Scientist: What is the starting design, and how does it sit on its target?

Colleague: It is an antibody Fv directed at a PTS sugar transporter from Nocardiopsaceae, possibly just one domain of that protein. Every structure and every effect on binding we discuss is a computational prediction, not a measurement.

Scientist: I have the sequences here, numbered sequentially along each chain rather than by an antibody scheme.

Target: MADKAAAIVAGLGGAGNIEDIEACITRLRTEVYDPGLVDEKALRAAGAHGVLVSGAVVQVVVGPEADTLTDDIHDLLD

Starting design: VH: QVQLVQSGAEVKKPGASVKVSCKASGYTFTVWWIHWVRQAPGQGLEWMGYIKPYNGRTKYNEKFRGKATMTSDTSASTAYMELSSLRSDDTAVYYCARESPSSLSLGYWGQGTTVTVSS VL: DIVMTQSPSTLSASVGDRVTITCKASQDIGYRLAWYQQKPGKAPKLLISDADSLQSGVPSRFSGSGSGTEFTLTISSLQPDDFATYFCQQAKSLPVTFGQGTKLEIK

This is the structural model for those sequences.
């Protein structure tokens, strides 16, 4: 779980690229500073079932673990 | 508290190389990018590149491609930058920096490492 | 590369003055601009990110504004601790580029 959280953060362009992140049912809804730094291939390799990019909003479909992953990501971000 | 501590000043002759270290503490090293910035005496700031500690991937400013090599050791929470084939115009203070929670904005800086290249 | 041009290069002012420093980008960078303060012998310190977002611990007399290609840093009432060199930096695209600096000196 912690390894998956770190891989997702890396795929989102690193911790510095994450403006906000929250769980939404089966998705991580993130706001990023630069969507050009988002690595969709890395996110899929980290276990994302889908990645939806709309401007600065990046939704990462992770399944029922979304709340747990969000908590783990917040721990990595301090 | 986030802290970046760099290795000490270096005096080198032209043609030598130098490796500067940047030891990080107070945060999760692998998920934050480390940038390197140089400042020649009396001059402004020049971005040299970054390293992603999670996977070791780097991005270099073209000006420094072939001059600088950035690496990291996650077990030691330390980033490194090696400068090769030193010339007198490589004399500068070299900083490592971590991003703030705002991409490409540099919220945390090492104290700087002065590299002096003289014959 | 995006060229960042600051004006003025040197600014003389007295304690209590209102000071404005301007930064111009060679192309549209949206709001992706940062301001740094640097004192002699010290590393730069991030003051403002994203044009107007004040960093934790930075006094409220510092403010930033602007978008697109023109940005300003304002110090509403200059204090002795504020005499330093200030740099703007675009955070929009690589390579990251800085302005040439504005040295703020005591009058």
């Amino acid at each position: 779980m912690a390894d998956k959280a770190a891989a997702i953060v890396a795929g989102l362009g690193g911790a510095g690229n994450i403006e906000d992140i929250e769980a939404c049912i089966t998705r991580l809804r993130t706001e990023v500073y630069d969507p050009g730094l988002v690595d969709e291939k890395a996110l899929r390799a980290a276990g994302a079932h889908g990645v939806l990019v709309s401007g600065a909003v990046v939704q990462v479909v992770v399944g029922p673990e979304a709340d747990t992953l969000t908590d783990d990501i917040h721990d990595l971000l301090d | 508290q986030v802290q970046l501590v760099q290795s000490g000043a270096e005096v080198k002759k032209p043609g030598a190389s130098v490796k500067v270290s940047c030891k990080a503490s107070g945060y999760t090293f692998t998920v934050w990018w480390i940038h390197w910035v140089r400042q020649a005496p009396g001059q402004g700031l020049e971005w040299m590149g970054y390293i992603k500690p999670y996977n070791g991937r780097t991005k270099y400013n073209e000006k420094f491609r072939g001059k600088a090599t950035m690496t990291s050791d996650t077990s030691a929470s330390t980033a490194y930058m090696e400068l090769s084939s030193l010339r007198s115009d490589d004399t500068a203070v070299y900083y490592c920096a971590r991003e703030s929670p705002s991409s490409l904005s540099l919220g945390y800086w090492g104290q700087g490492t002065t590299v002096t290249v003289s014959s | 590369d995006i060229v960042m041009t600051q004006s003025p290069s040197t600014l003389s002012a007295s304690v209590g003055d209102r000071v404005t420093i301007t930064c111009k980008a060679s192309q549209d960078i949206g709001y992706r601009l940062a301001w740094y303060q640097q004192k002699p012998g010290k590393a730069p310190k991030l003051l403002i990110s994203d044009a107007d977002s004040l960093q934790s611990g930075v006094p409220s007399r510092f403010s930033g504004s602007g978008s697109g290609t023109e940005f300003t840093l304002t110090i509403s009432s200059l204090q002795p601790d504020d005499f330093a060199t200030y740099f703007c930096q675009q955070a929009k695209s690589l390579p990251v580029t800085f302005g040439q600096g504005t040295k703020l000196e005591i009058k």

Which residues meet?

Colleague: Heavy-chain V31 nestles against target A6, V9, A15 and L76, with a backbone hydrogen bond to A15. Heavy-chain T28 touches target L76, heavy-chain W32 covers target A15 and G16, and heavy-chain W33 meets target G13, G14 and L37. Heavy-chain Y54 lies along the target's first helix. In CDR-H3, the backbone of heavy-chain P101 hydrogen-bonds to target Y33, while heavy-chain S102 and S103 bond backbone to backbone with target G16. Light-chain R32 rests against target Y33.

Scientist: What happens with heavy-chain Y54G together with light-chain K92Y?

Colleague: Heavy-chain Y54 covers target A6, A7 and A10, while light-chain K92 only grazes target D34. The pair ranks far worse than the start, with no reliable placement on the target. Glycine probably leaves the alanine patch uncovered, but the two substitutions cannot be judged separately.

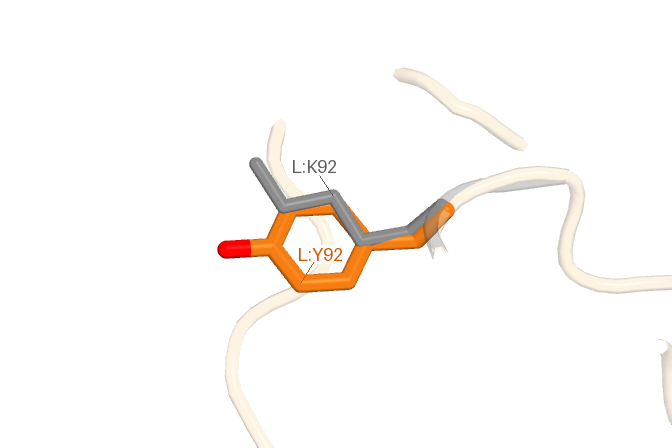
Light-chain K92Y is overlaid on the earlier pose, with old side chains gray, new ones orange and target residues blue in close-ups, though no target residue is near enough to draw here. The close-ups each come from a single predicted structure, whose polar contacts are dashed; the description keeps to bonds found in a majority of the models.

Scientist: And heavy-chain S103H?

Colleague: The serine touches target N17 and Y33, besides its backbone bond to target G16. Predicted affinity decreases sharply, and no dependable pose emerges. The loop in this design may have trouble accommodating a larger ring.

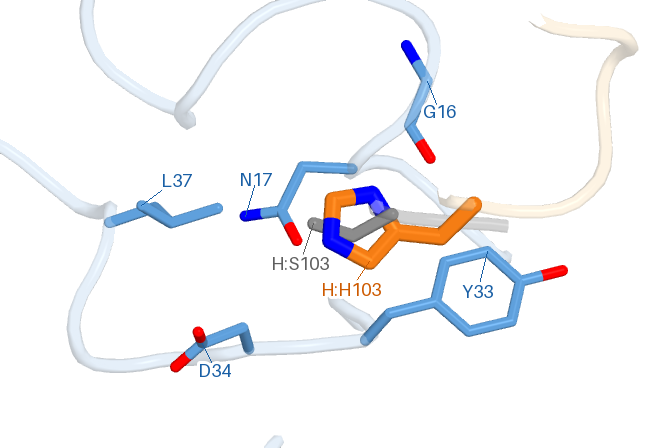
Heavy-chain S103H is shown with target G16, N17, Y33, D34 and L37.

Scientist: What does heavy-chain P101R do?

Colleague: The proline's contact is its backbone hydrogen bond to target Y33. Replacing it brings a large predicted gain, making this the incumbent, the best design so far and the base for further substitutions. Arginine keeps that bond, hydrogen-bonds to the backbone of target I18 and lies against target L77. Heavy-chain W32 gains a bond to the backbone of target L76, although heavy-chain W33 leaves target G14 and heavy-chain S103 leaves target N17. Arginine's long stem and hydrogen-donating tip plausibly suit a site with a leucine beside exposed backbone.

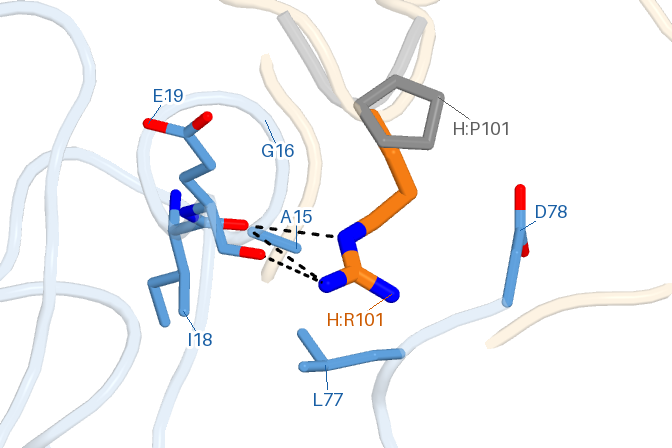
Heavy-chain P101R is shown among target G16, I18, E19, L77 and D78.

Scientist: Suppose that position becomes tyrosine, heavy-chain R101Y?

Colleague: The arginine reaches target I18, Y33 and L77. Tyrosine ranks far worse than the incumbent and leaves the binding mode uncertain. A rigid ring probably cannot follow arginine's path to the target backbone.

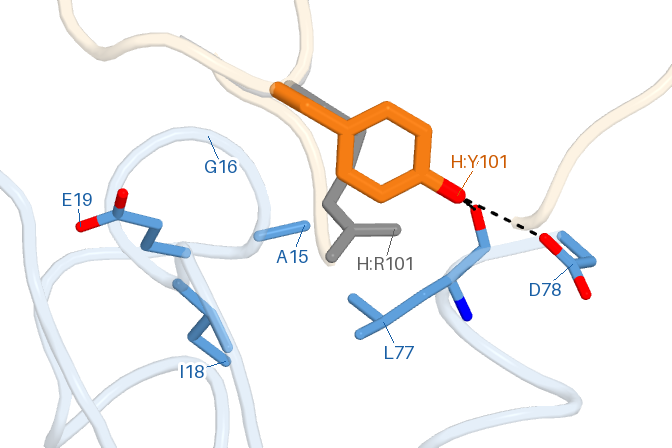
Heavy-chain R101Y appears beside target I18, E19, L77 and D78.

Scientist: How about heavy-chain V31F with heavy-chain R101P?

Colleague: The valine sits against target A6, V9 and L76 and bonds to A15, while the arginine engages target I18, Y33 and L77. The result is a large predicted loss, without a trustworthy pose. Restoring proline undoes the earlier gain, so phenylalanine's own share is unknown.

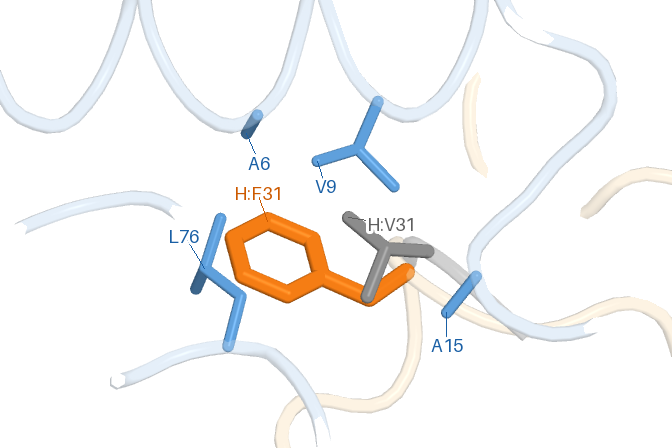
Heavy-chain V31F is overlaid on the earlier pose near target A6, V9, A15 and L76.

Scientist: What comes of heavy-chain Y54L plus light-chain R32Y?

Colleague: The heavy-chain tyrosine lies over target A6, A7 and A10, and the light-chain arginine against target Y33. Predicted affinity decreases greatly, and the complex cannot be placed with confidence. Leucine may cover the alanines less well than a flat ring, but either substitution could be responsible.

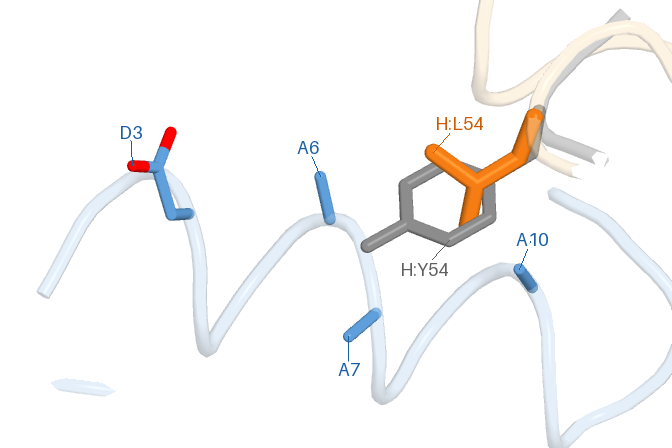
Heavy-chain Y54L is shown with target D3, A6, A7 and A10.

Scientist: And the trial of heavy-chain R98N?

Colleague: This arginine, at the base of CDR-H3, forms a salt bridge with target D78. The variant ranks far worse and has no reliable pose. Asparagine is shorter and neutral, so losing the charge pair is a likely cause, though the arginine may also support the loop's shape.

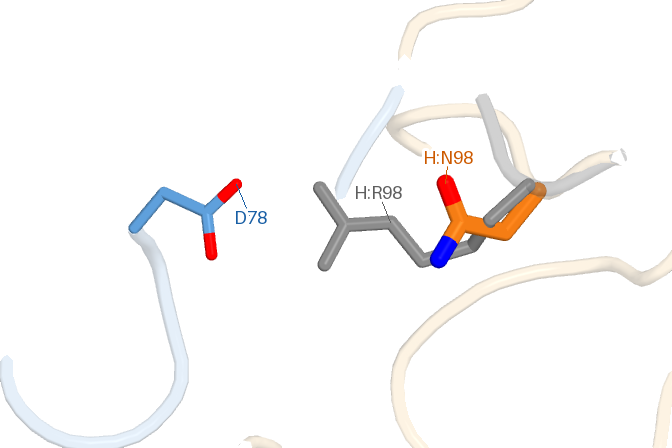
Heavy-chain R98N is overlaid on the earlier pose beside target D78.

Scientist: What about heavy-chain S100L?

Colleague: The serine only brushes target G16. Leucine gives a large predicted loss, while making no more of that contact. Heavy-chain W33 gains a hydrogen bond to the backbone of target G13, heavy-chain R57 a salt bridge with target D39, and heavy-chain E99 contact with target G16. Heavy-chain W32 loses its bond to target L76. That may matter, but these mixed changes do not clearly explain the result.

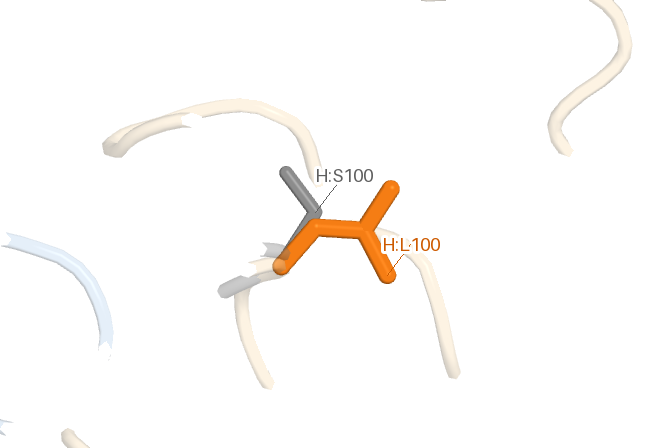
Heavy-chain S100L is shown with no target residue close enough to draw.

Scientist: How do heavy-chain N55D and S103H fare together?

Colleague: The asparagine has no lasting target contact, and the serine bonds to target G16 and touches target Y33. Predicted affinity increases, so both join heavy-chain R101 in the incumbent. Histidine keeps the serine's contacts and adds target L37, while light-chain D50 gains a hydrogen bond to target Y33. The new heavy-chain aspartate makes no steady contact. Histidine alone ranked far worse in the starting design, so its fit seems to depend on context, perhaps heavy-chain R101, D55 or both. Neither substitution can take sole credit.

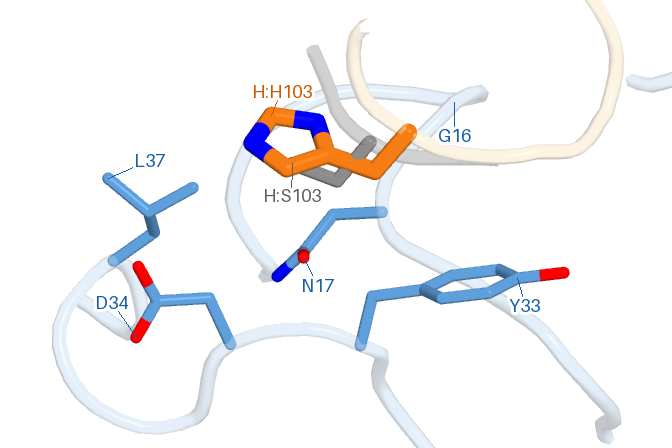
Heavy-chain S103H appears among target G16, N17, Y33, D34 and L37.

Scientist: What follows from heavy-chain V31W?

Colleague: Valine contacts target A6, V9 and L76, with its backbone bonded to target A15. Tryptophan ranks far worse. It retains all of that and spreads onto target A5, A15 and I73, but heavy-chain T28 loses contact with target L76, and heavy-chain W32 loses its hydrogen bond there. The bulky ring apparently gains its contacts at its neighbors' expense.

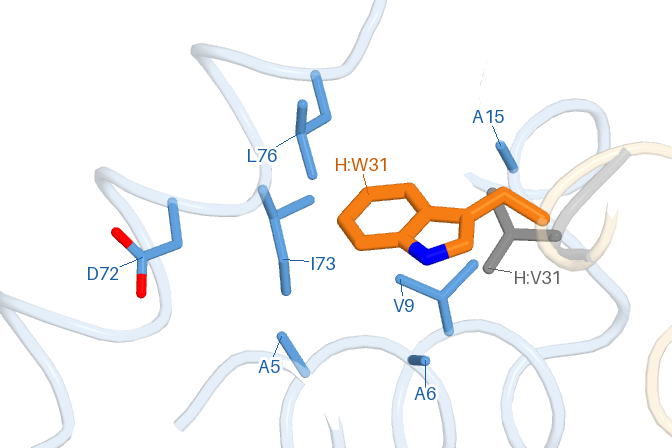
Heavy-chain V31W is shown with target A5, A6, V9, A15, I73 and L76.

Scientist: And tryptophan in CDR-H3, heavy-chain R101W?

Colleague: It replaces the arginine that bonds to target I18 and Y33 and leans on L77. Predicted affinity decreases steeply, with no convincing pose. The broad indole is probably a poor stand-in for a slender, flexible, positive side chain.

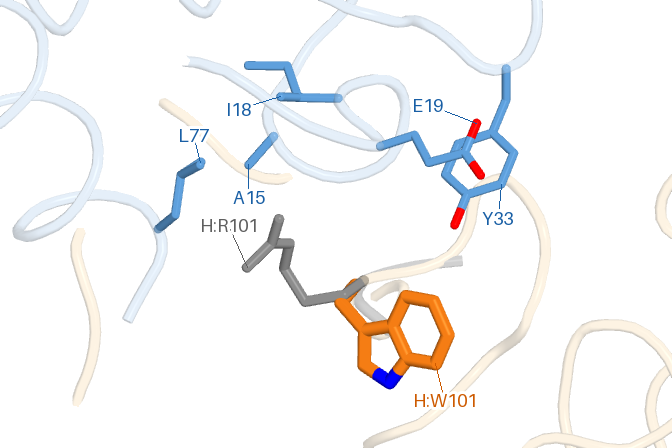
Heavy-chain R101W is shown near target A15, I18, E19, Y33 and L77.

Scientist: What does heavy-chain V31E give?

Colleague: The valine side chain lies among target A6, V9 and L76. Glutamate brings a large predicted loss and an unresolved binding mode. Those neighbors are nonpolar, so burying a carboxylate there is likely costly.

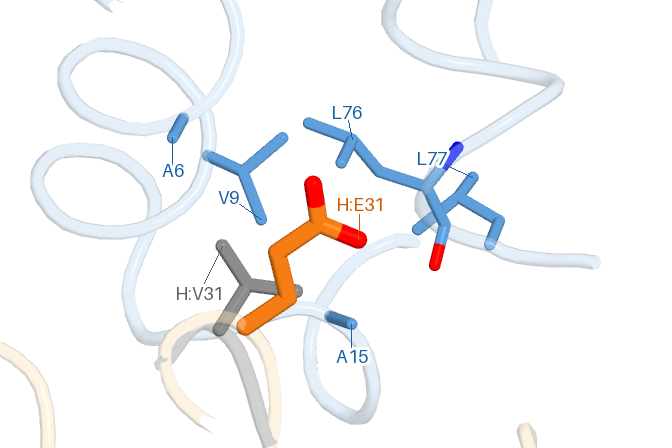
Heavy-chain V31E is overlaid on the earlier pose with target A6, V9, A15, L76 and L77.

Scientist: And the opposite charge, heavy-chain V31K?

Colleague: The same valine contacts with target A6, V9 and L76 are at stake. Lysine also ranks far worse and cannot be placed reliably. With both charges and tryptophan disfavored, the site seems to prefer something compact and nonpolar.

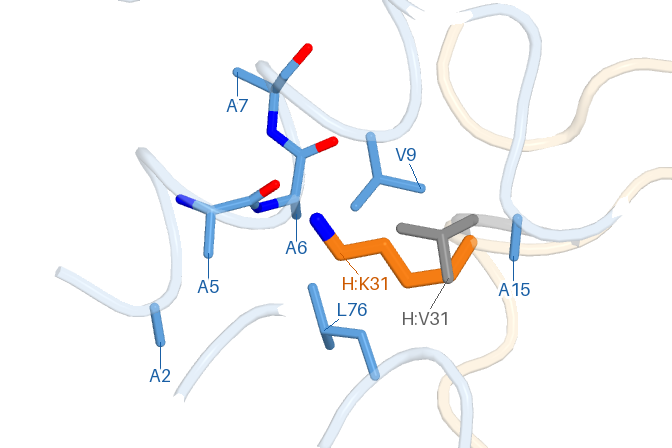
Heavy-chain V31K is overlaid on the earlier pose near target A5, A6, V9, A15 and L76.

Scientist: How does heavy-chain R101F compare?

Colleague: Arginine supplies the bonds to target I18 and Y33 and the contact with L77. Phenylalanine produces a large predicted loss. It keeps target Y33 and L77 but not I18. Heavy-chain V31 and W32 lose their respective contact and hydrogen bond with target L76, though heavy-chain H103 settles against target G16. This suggests that nonpolar contact cannot replace a donor reaching the target backbone.

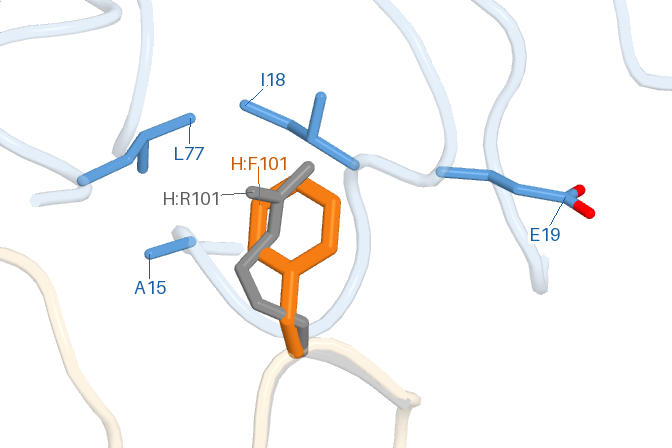
Heavy-chain R101F appears with target A15, I18, E19 and L77.

Scientist: What about heavy-chain R101K combined with heavy-chain S102G?

Colleague: The arginine holds target I18, Y33 and L77, while the serine now only skims target G16 and Y33. Predicted affinity is essentially unchanged, and the incumbent stays. Lysine trades arginine's contacts for a hydrogen bond to the backbone of target E19, and glycine bonds backbone to backbone with target G16. Heavy-chain V31 and W33 pick up target A15 and G14 respectively, while light-chain D50 loses its bond to target Y33. Another flexible, positive donor seems acceptable here, although glycine may be compensating.

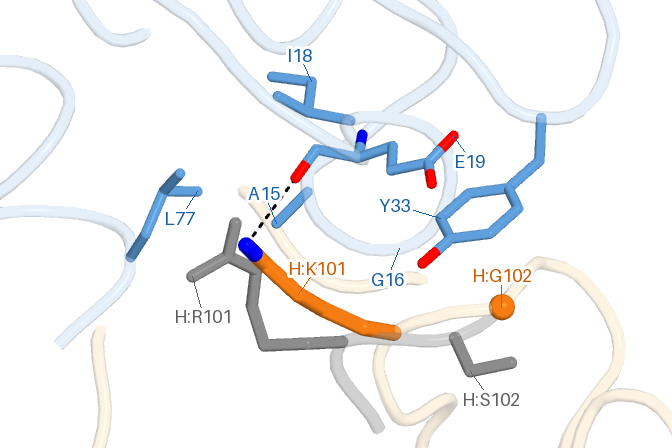
Heavy-chain R101K and S102G are shown with target G16, I18, E19, Y33 and L77.

Scientist: What happens with heavy-chain K52L?

Colleague: This CDR-H2 lysine has no persistent target contact. Leucine ranks better and enters the incumbent. It rests against target A10 and G14, and heavy-chain R57 gains hydrogen bonds to the backbones of target A10 and L37. In exchange, heavy-chain V31 leaves target L76, heavy-chain W33 loses its packing against target G13, and heavy-chain R101 loses its bond to target Y33. A nonpolar side chain probably suits this alanine and glycine surface better than a charged one.

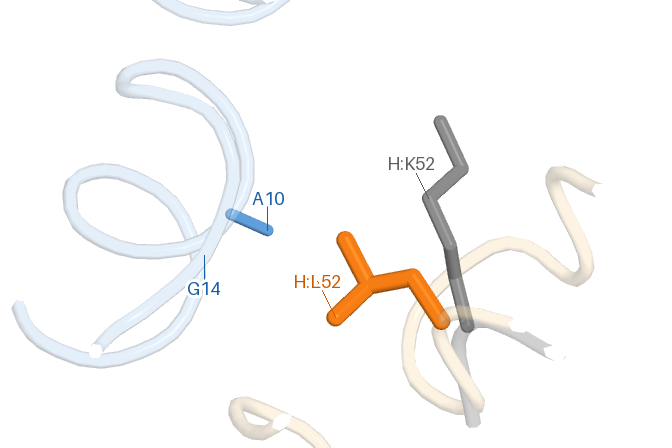
Heavy-chain K52L is shown beside target A10 and G14.

Scientist: Which design is best overall?

Colleague: The one carrying heavy-chain K52L, N55D, P101R and S103H. It ranks far better than the start, and its interface is predicted with confidence.

Final design: VH: QVQLVQSGAEVKKPGASVKVSCKASGYTFTVWWIHWVRQAPGQGLEWMGYILPYDGRTKYNEKFRGKATMTSDTSASTAYMELSSLRSDDTAVYYCARESRSHLSLGYWGQGTTVTVSS VL: DIVMTQSPSTLSASVGDRVTITCKASQDIGYRLAWYQQKPGKAPKLLISDADSLQSGVPSRFSGSGSGTEFTLTISSLQPDDFATYFCQQAKSLPVTFGQGTKLEIK

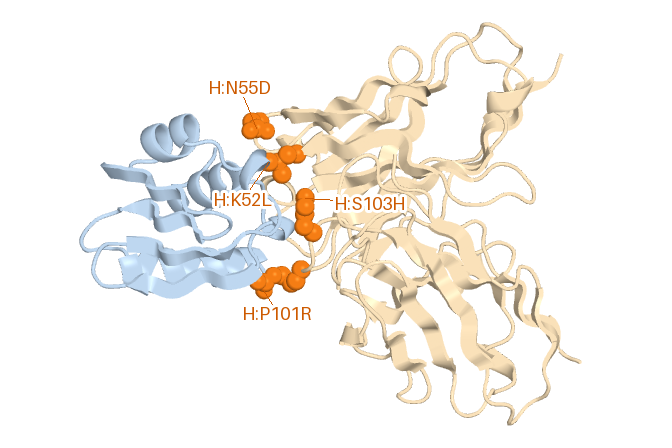
The whole final complex is shown with the target pale blue, the binder pale orange and side chains that differ from the start as orange spheres.

Scientist: So what does this target want from a binder?

Colleague: The predictions favor well-fitted nonpolar cover for the target's first helix, with a compact valine at heavy-chain 31 and leucine at heavy-chain 52. Heavy-chain Y54 and light-chain R32 look worth keeping, though each changes only in a paired trial.

They also favor hydrogen bonds to exposed target backbone, supplied by heavy-chain W32, W33, R57 and R101. Heavy-chain 101 does best with a long, positive donor, arginine or perhaps lysine beside a glycine. Heavy-chain H103 covers target Y33 and L37, but is favored only in designs that also carry heavy-chain R101 and D55.

They disfavor charge or bulk at heavy-chain 31, aromatic rings or proline at heavy-chain 101, leucine at heavy-chain 100, and exchanging heavy-chain R98 for asparagine. Extra contacts also tend not to pay when they cost heavy-chain W32 its hydrogen bond to target L76.